User: An arginine juts from one end of a largely hydrophobic, helical site on my target, a phosphatidic acid phosphatase type 2/haloperoxidase domain-containing protein from a Chloroflexota bacterium.

Target: MVLFEPDLQMPPAKKPTRRSPVKRAAPKAAPSKAADPKATQPVVEAGPVAVHVAAGEVAVVVAPPAPGGIDRRLFTFINGLPHTTTSDRYVSVLSDLGEGLGWVAGGAALAILGGPKGRRAGVATAVASLAATYVVQQRVKPLFRRVRPFVNREARVVGIRPADHSFPSGHTASSFAAATALAFFYPRAAPLAYTVAVGVGASRVHLGVHFPSDAAVGGVIGIGIGTFSAWLFKKRG

Starting minibinder: DHHRMTKMFSTFPGLLMALYVMKQSGADPKSIEKLEKILEDMLKEIAKSPPDFRPVYEQSKKLFKRIKKMQ

Here is the predicted structure of the unmutated complex.
């Protein structure tokens, strides 16, 4: 099987005594790196809706929220703070709390061991964390499709480079949801819980995977979800 | 590898938060002791981690001891 065989015979009608080789004109579609989706993305600053034209398709997508000047400056500052082997490990561990397993584990422990109040609070915390992750990852990110800081710009990246969209931060949403639910039942823990949640948001920026506005909006969404979860479980348990 | 190790270490802070909340709220002492034991056993497993996680282990242990001493 010949890849991209030049098509076509266009020999001249005249043949003296031998056949002239005719260069095949176009091989089919030259595969190139420029044909990947990044090369065909619209350069759009004209509003929340863009017409995307790639490979003969026309699609209407919501234009990603662009990072503002303050957002970019704050990103550069936080991401530019010193990266040592030790500090990157601490920041990565803090960041992974926001993936949700830590909040779910803590919620489960509280639900099993914390008595009737602990049952309500632990379930509310775990549900808030999982719900925030789901809402951000499955419902909000596909609508906005923001490009992460490490794409097409300088960023110090620690760990895996996530393939999904930047806006908003699921780790931050999960952590603020959990912190809010926990604080509802245990108000004296609120300062520590929210300090940890802020730390998770800042860790995502320091690791180079989110803009500060991704974390800020994630946090707001998380607070809303955490409030709703706490409301649902305040008398169940 | 490093991602797997960071996820193992990140579960520990969640359980520490639960312990903090239970001690601060005056939860049943027997239940507090059970959670302290779980965290002690987790620290033993974390202590077996690669050397580049050693500083994270030491801080986790220090923080656990501080919360364990709460009244």
């Amino acid at each position: 099987m010949v890849l991209f065989e030049p098509d076509l015979q266009m020999p001249p009608a005249k043949k003296p005594t031998r056949r002239s080789p005719v260069k095949r004109a176009a091989p089919k579609a030259a595969p190139s790196k420029a044909a990947d989706p990044k090369a065909t993305q619209p350069v759009v600053e004209a509003g929340p809706v863009a017409v995307h034209v790639a490979a003969g398709e026309v699609a209407v997508v919501v234009a990603p929220p662009a990072p503002g000047g303050i957002d970019r400056r704050l990103f550069t500052f936080i991401n530019g703070l010193p990266h040592t082997t030790t500090s990157d490990r601490y920041v990565s561990v803090l960041s992974d709390l926001g993936e949700g397993l830590g909040w779910v584990a803590g919620g489960a422990a509280l639900a099993i061991l914390g008595g009737p109040k602990g049952r309500r609070a632990g379930v509310a915390t775990a549900v808030a964390s999982l719900a925030a992750t789901y809402v951000v990852q499955q419902r909000v990110k596909p609508l906005f499709r923001r490009v992460r800081p490490f794409v097409n710009r300088e960023a110090r990246v620690v760990g895996i480079r996530p393939a999904d969209h930047s806006f908003p931060s699921g780790h931050t949403a999960s952590s603020f949801a959990a912190a809010t639910a926990l604080a509802f039942f245990y108000p004296r823990a609120a300062p520590l819980a929210y300090t940890v949640a802020v730390g998770v948001g800042a860790s995502r920026v320091h690791l180079g995977v989110h803009f500060p506005s991704d974390a800020a909006v994630g946090g707001v969404i998380g607070i809303g979800i955490g409030t709703f979860s706490a409301w649902l479980f305040k008398k169940r348990g | 590898d490093h991602h797997r190790m960071t996820k193992m270490f990140s579960t520990f802070p969640g359980l520490l938060m639960a312990l903090y909340v239970m001690k601060q709220s005056g939860a049943d002492p027997k239940s507090i002791e059970k959670l302290e034991k779980i965290l002690e056993d987790m620290l033993k497993e974390i202590a077996k981690s690669p050397p580049d996680f050693r500083p994270v282990y030491e801080q986790s242990k220090k923080l656990f001891k501080r919360i364990k001493k709460m009244q």

What does Lys7→Arg do in the binder?

Expert: Every structure and binding effect here comes from computation, not measurement. Binder Lys7 forms a salt bridge with target Glu99. Predicted affinity is unchanged, so the start remains the working design. Arginine keeps the bridge and adds a backbone hydrogen bond to target Asp96, while binder Thr6 loses its bond there, perhaps an even trade.

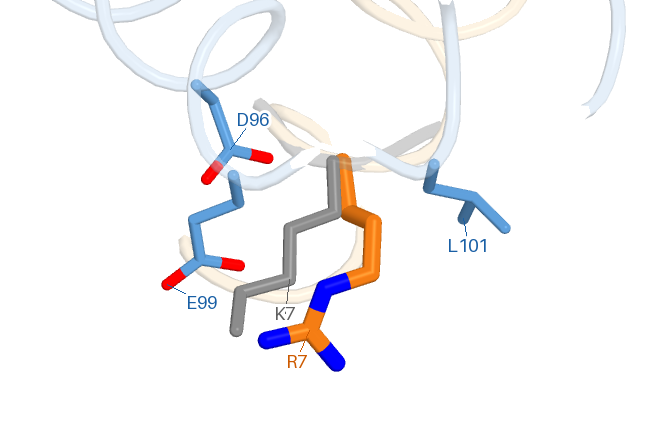
Lys7→Arg, old side chain gray and new orange, with target Asp96, Glu99 and Leu101 in blue. These views use one predicted model apiece and draw its polar contacts as dashes; some don't hold up in repeat predictions, and the text doesn't count them.

User: And Met17→Leu?

Expert: Met17 rests against target Leu182, Leu192 and Ala193. The predicted effect is neutral. Leucine exchanges Ala193 for Trp103, apparently giving comparable hydrophobic packing.

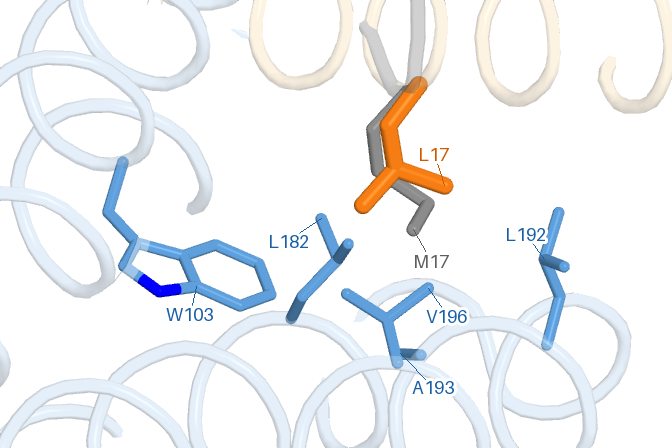
Met17→Leu near target Trp103, Leu182 and Leu192.

User: What about Thr6→Asn/Phe53→Tyr?

Expert: Thr6 touches target Val93 and hydrogen-bonds to Asp96; Phe53 lies against target Arg89. The calculation has no preference. The Val93 contact goes, but the Asp96 bond and Arg89 packing survive, which may suffice.

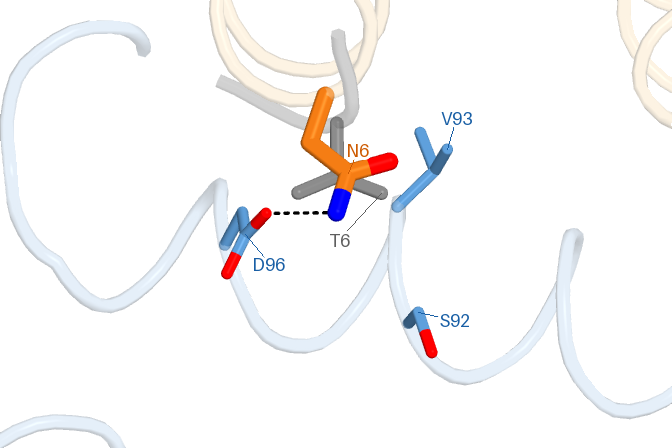
Thr6→Asn near target Val93 and Asp96.

User: Arg4→Glu/Ser31→Asn?

Expert: Arg4 has no steady partner, while Ser31 touches target Leu113 and hydrogen-bonds to its backbone. Predicted affinity holds level. Glu4 stays unengaged and Asn31 repeats serine's contacts, which probably explains it.

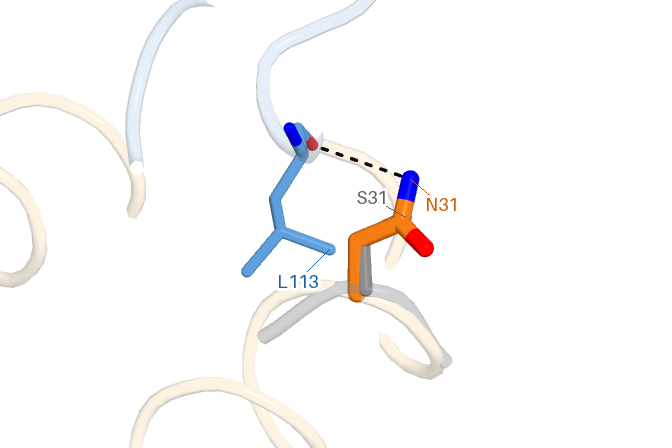
Ser31→Asn beside target Leu113.

User: How does Lys7→Arg/Thr11→Ile fare?

Expert: Lys7 pairs with target Glu99, and Thr11 only grazes target Leu101, Gly102 and Ala105. This candidate is expected to be a stronger binder and becomes the working design. Both new side chains meet Leu101, and Arg7 bonds to Glu99 and Asp96. Since Arg7 alone is neutral, isoleucine's hydrophobic contact probably matters, possibly in concert with the arginine.

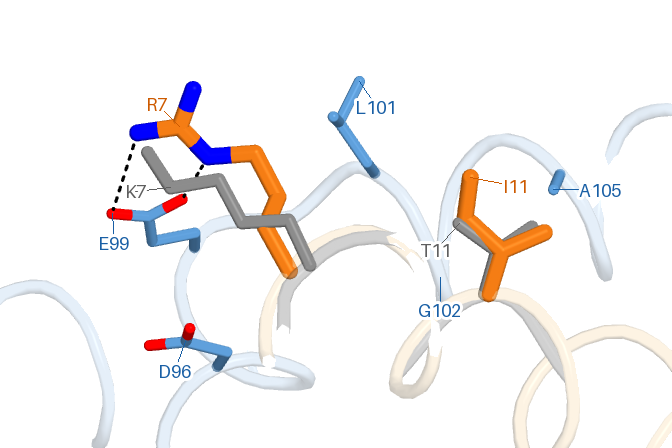
Lys7→Arg/Thr11→Ile near target Asp96, Glu99 and Leu101.

User: And Ser10→Thr?

Expert: Ser10 touches target Asp96 and Leu97, hydrogen-bonding to the former's backbone. Predicted binding stays much the same. Threonine loses that bond and trades Leu97 for Leu101; new packing by binder Ile11 and Val56 may compensate.

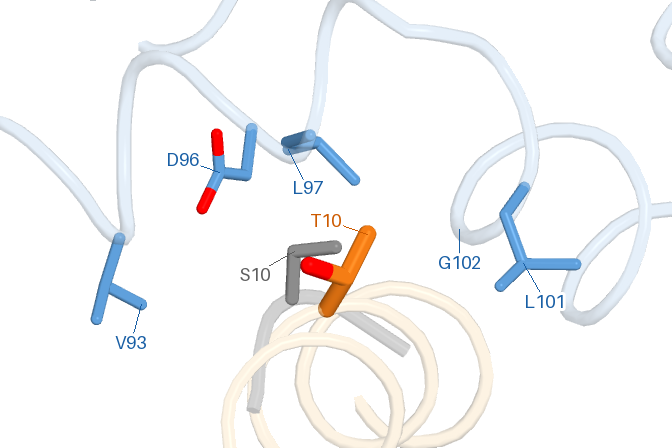
Ser10→Thr near target Asp96, Leu97 and Leu101.

User: What about Ala18→Glu?

Expert: Ala18 sits against target Gly106. Predicted affinity falls, so alanine stays. Glutamate also reaches target Leu110 and Leu182, likely burying a charge in a tight, nonpolar spot.

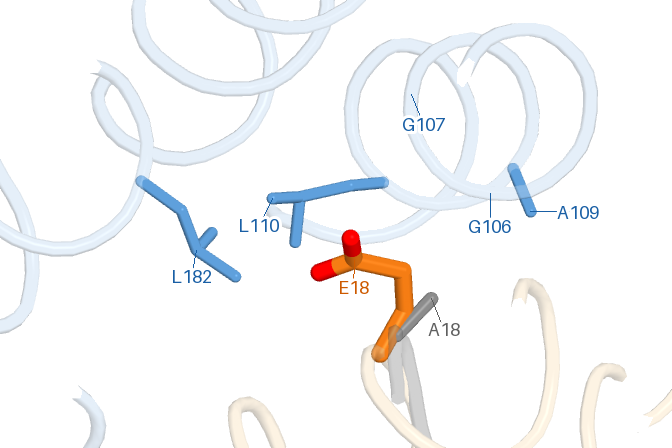
Ala18→Glu near target Gly106, Leu110 and Leu182.

User: Met22→Phe/Gln59→Met?

Expert: Met22 covers target Leu110, Leu113 and Gly114, and Gln59 meets target Tyr90. The pair is neither favored nor disfavored by the calculation. Both replacements keep those partners, suggesting some freedom of shape.

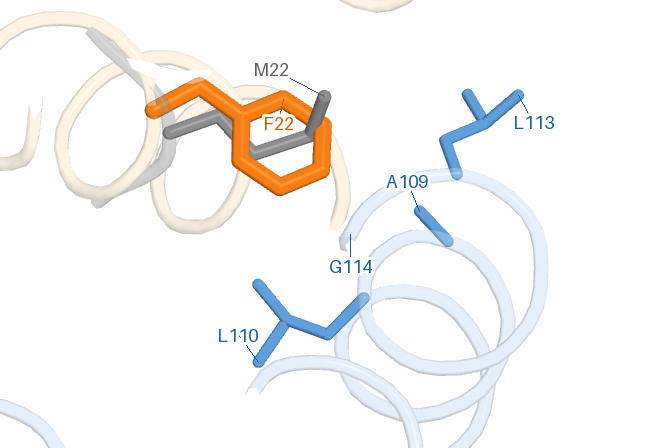
Met22→Phe near target Leu110, Leu113 and Gly114.

User: What does Pro13→Leu do?

Expert: Pro13, in the binder's first helix, has no lasting target contact. The mutation is predicted to strengthen binding and joins the working design. Leucine has no lasting contact either, and gains elsewhere come with losses, so contacts don't explain the result. Proline lacks the backbone NH used in helical hydrogen bonds, so replacing it may steady the helix.

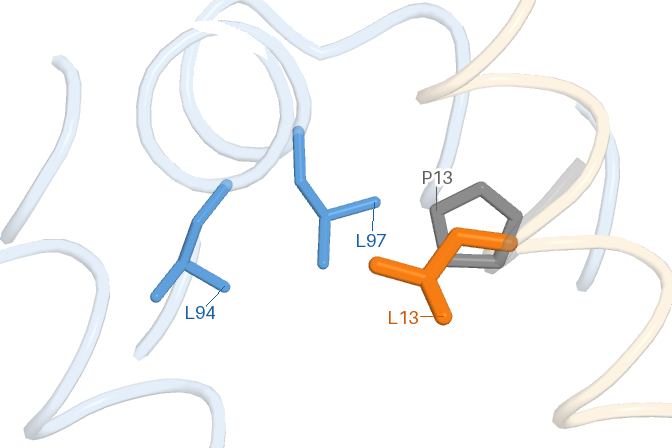
Pro13→Leu with target Leu94 and Leu97.

User: And Ser10→Asn?

Expert: Ser10 now simply rests on target Asp96 and Leu97. The predicted effect is neutral. Asparagine hydrogen-bonds to the target backbone at Val93 and Leu97, but binder Arg7 and Gln24 lose bonds, perhaps cancelling the gain.

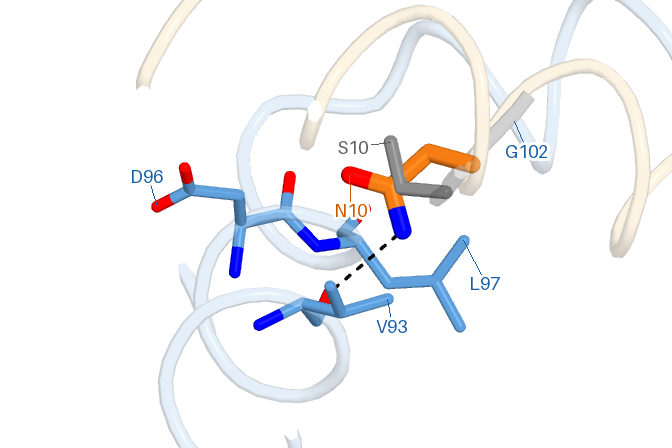
Ser10→Asn near target Val93 and Leu97.

User: Lys34→Tyr/Leu35→Val?

Expert: Both second-helix residues touch target Leu113, and Leu35 also reaches Ala109. Expected affinity is similar. The shorter valine loses Ala109, but both replacements retain Leu113, seemingly the main partner.

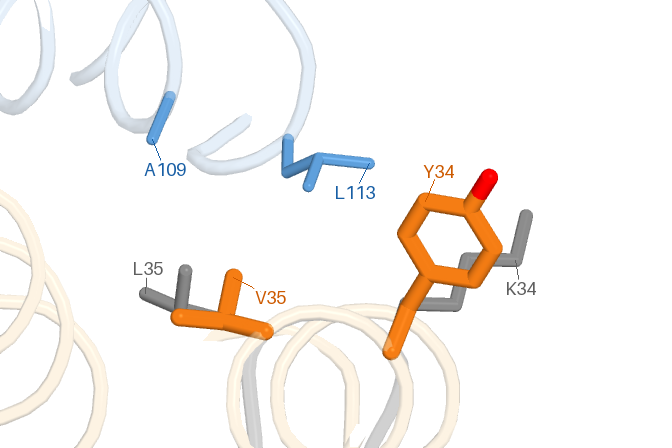
Lys34→Tyr/Leu35→Val near target Ala109 and Leu113.

User: How about Phe53→Gln?

Expert: Phe53, in the third helix, leans on target Arg89. The calculation rates this candidate about equal. Glutamine leans there too, so an aromatic ring appears unnecessary.

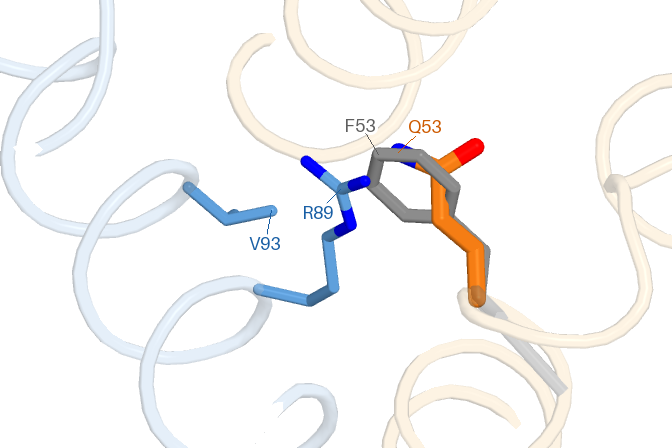
Phe53→Gln near target Arg89 and Val93.

User: And Ala18→Arg?

Expert: Ala18 now nestles against target Gly106 and Leu110. The predicted effect is strongly negative. No reliable bound arrangement emerges, so there are no new contacts to describe. With glutamate also disfavored, the likely problem is bulk or buried charge of either sign.

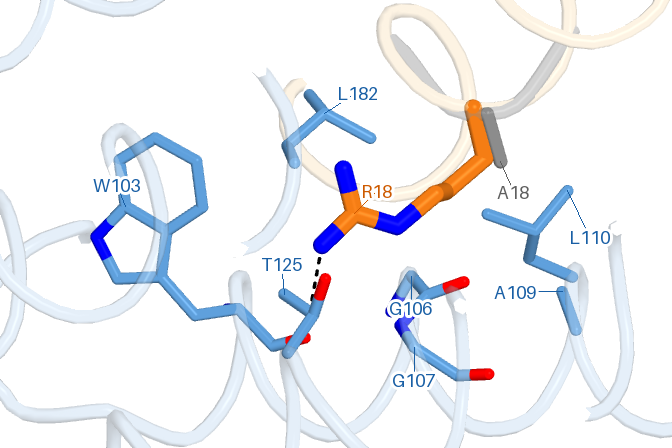
Ala18→Arg with target Gly106, Leu110 and Leu182.

User: What about Phe9→Tyr/Gly14→Arg?

Expert: Phe9 contacts target Val93, while Gly14 skims target Leu97, Gly102 and Gly106. The pair is predicted to weaken binding and is dropped. Tyr9 keeps Val93. Arg14 presses on target Leu97, Gly102 and Trp103 and hydrogen-bonds to nearby backbone, while binder Arg7 shifts its salt bridge from Glu99 to Asp96. Crowding at position 14 is plausible, though neither mutation is tested alone.

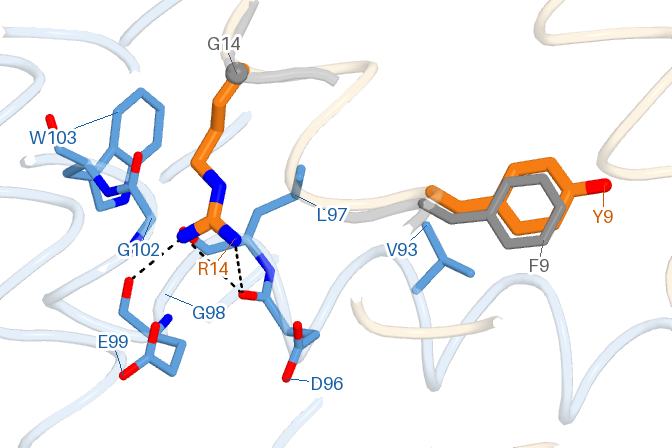
Phe9→Tyr/Gly14→Arg near target Val93, Leu97, Gly102 and Trp103.

User: Met17→Ile/Gln24→Tyr?

Expert: Met17 now touches target Leu182, Leu192 and Val196; Gln24 hydrogen-bonds to the target backbone at Arg188 and Ala189. Predicted affinity barely moves. Ile17 exchanges its partners for Trp103, while Tyr24 spreads over Tyr186, Arg188 and Ala189 and still bonds to backbone. The changes may offset each other.

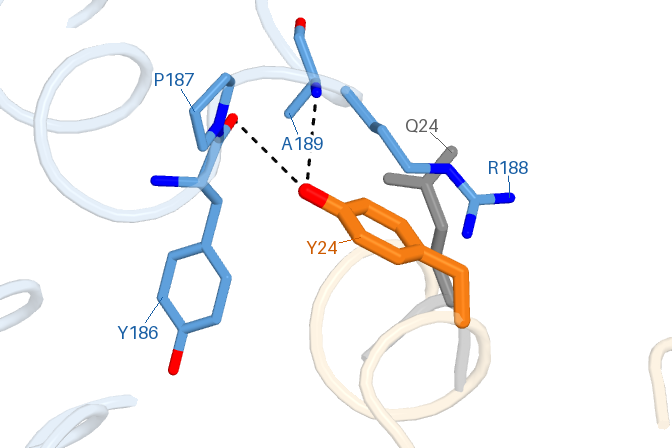
Gln24→Tyr near target Tyr186, Arg188 and Ala189.

User: How does Ser31→Asn/Gln59→Phe fare?

Expert: Ser31 bonds to the backbone of target Leu113, and Gln59 lies against target Tyr90. No real change in binding is predicted. Both interactions persist, suggesting tolerant positions.

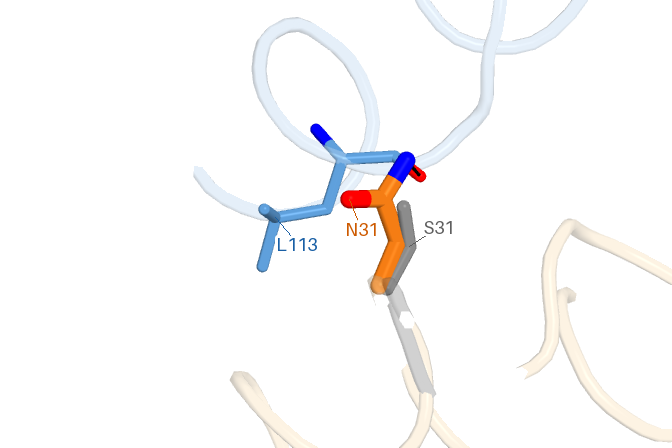
Ser31→Asn beside target Leu113.

User: And Ser10→Gln/Asp52→Glu?

Expert: Ser10 touches target Asp96 and Leu97, and Asp52 forms a salt bridge with target Arg89. This candidate is expected to bind about as well as the working design. Glu52 preserves the bridge. Gln10 trades Leu97 for Leu101 and hydrogen-bonds to Glu99, perhaps balanced by packing lost at binder His2 and Thr6.

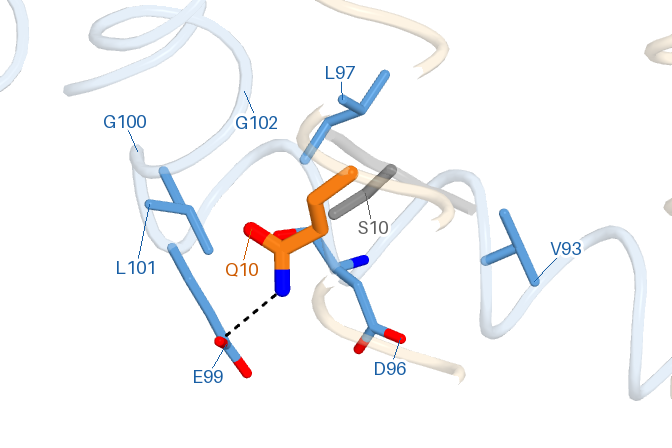
Ser10→Gln near target Asp96, Glu99 and Leu101.

User: Which design comes out best?

Expert: The predictions favor the one carrying Lys7→Arg/Thr11→Ile/Pro13→Leu, whose interface is confidently modelled. No other mutation is kept.

Final design: DHHRMTRMFSIFLGLLMALYVMKQSGADPKSIEKLEKILEDMLKEIAKSPPDFRPVYEQSKKLFKRIKKMQ

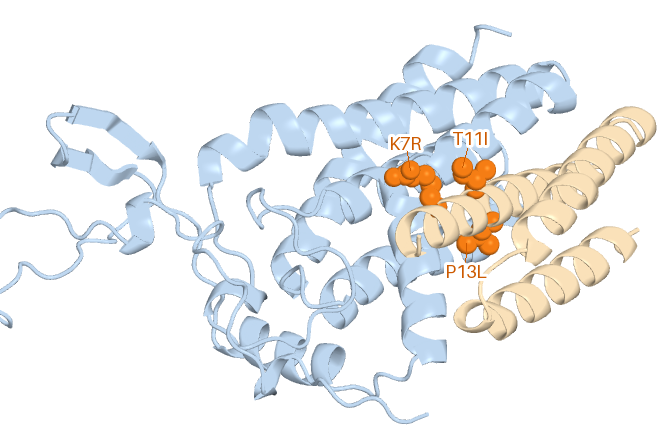
The final complex, target pale blue and binder pale orange, with the mutated side chains as orange spheres.

User: What does this target want from a binder?

Expert: The predictions favor a largely hydrophobic first helix, without proline at position 13, laid along the target's helices. Binder Phe9 meets target Val93, Ile11 meets Leu101, and binder Met17, Tyr20, Val21 and Met22 cover the patch around target Leu110, Leu182 and Leu192. The second helix adds packing on target Leu113, and the third on Tyr90.

Polar contacts border this core: a positive side chain at binder position 7 for target Glu99, an acidic one at 52 for target Arg89, and hydrogen-bonding groups at 6, 24 and 31. These features persist in the substitutions tried, so their necessity is untested. Binder positions 10, 53 and 59 accept several side chains without predicted gain.

Above all, the calculation favors keeping binder position 18 small and uncharged and, less certainly, keeping glycine at 14. Both face target glycines, where helices can approach closely and long, charged side chains appear best avoided.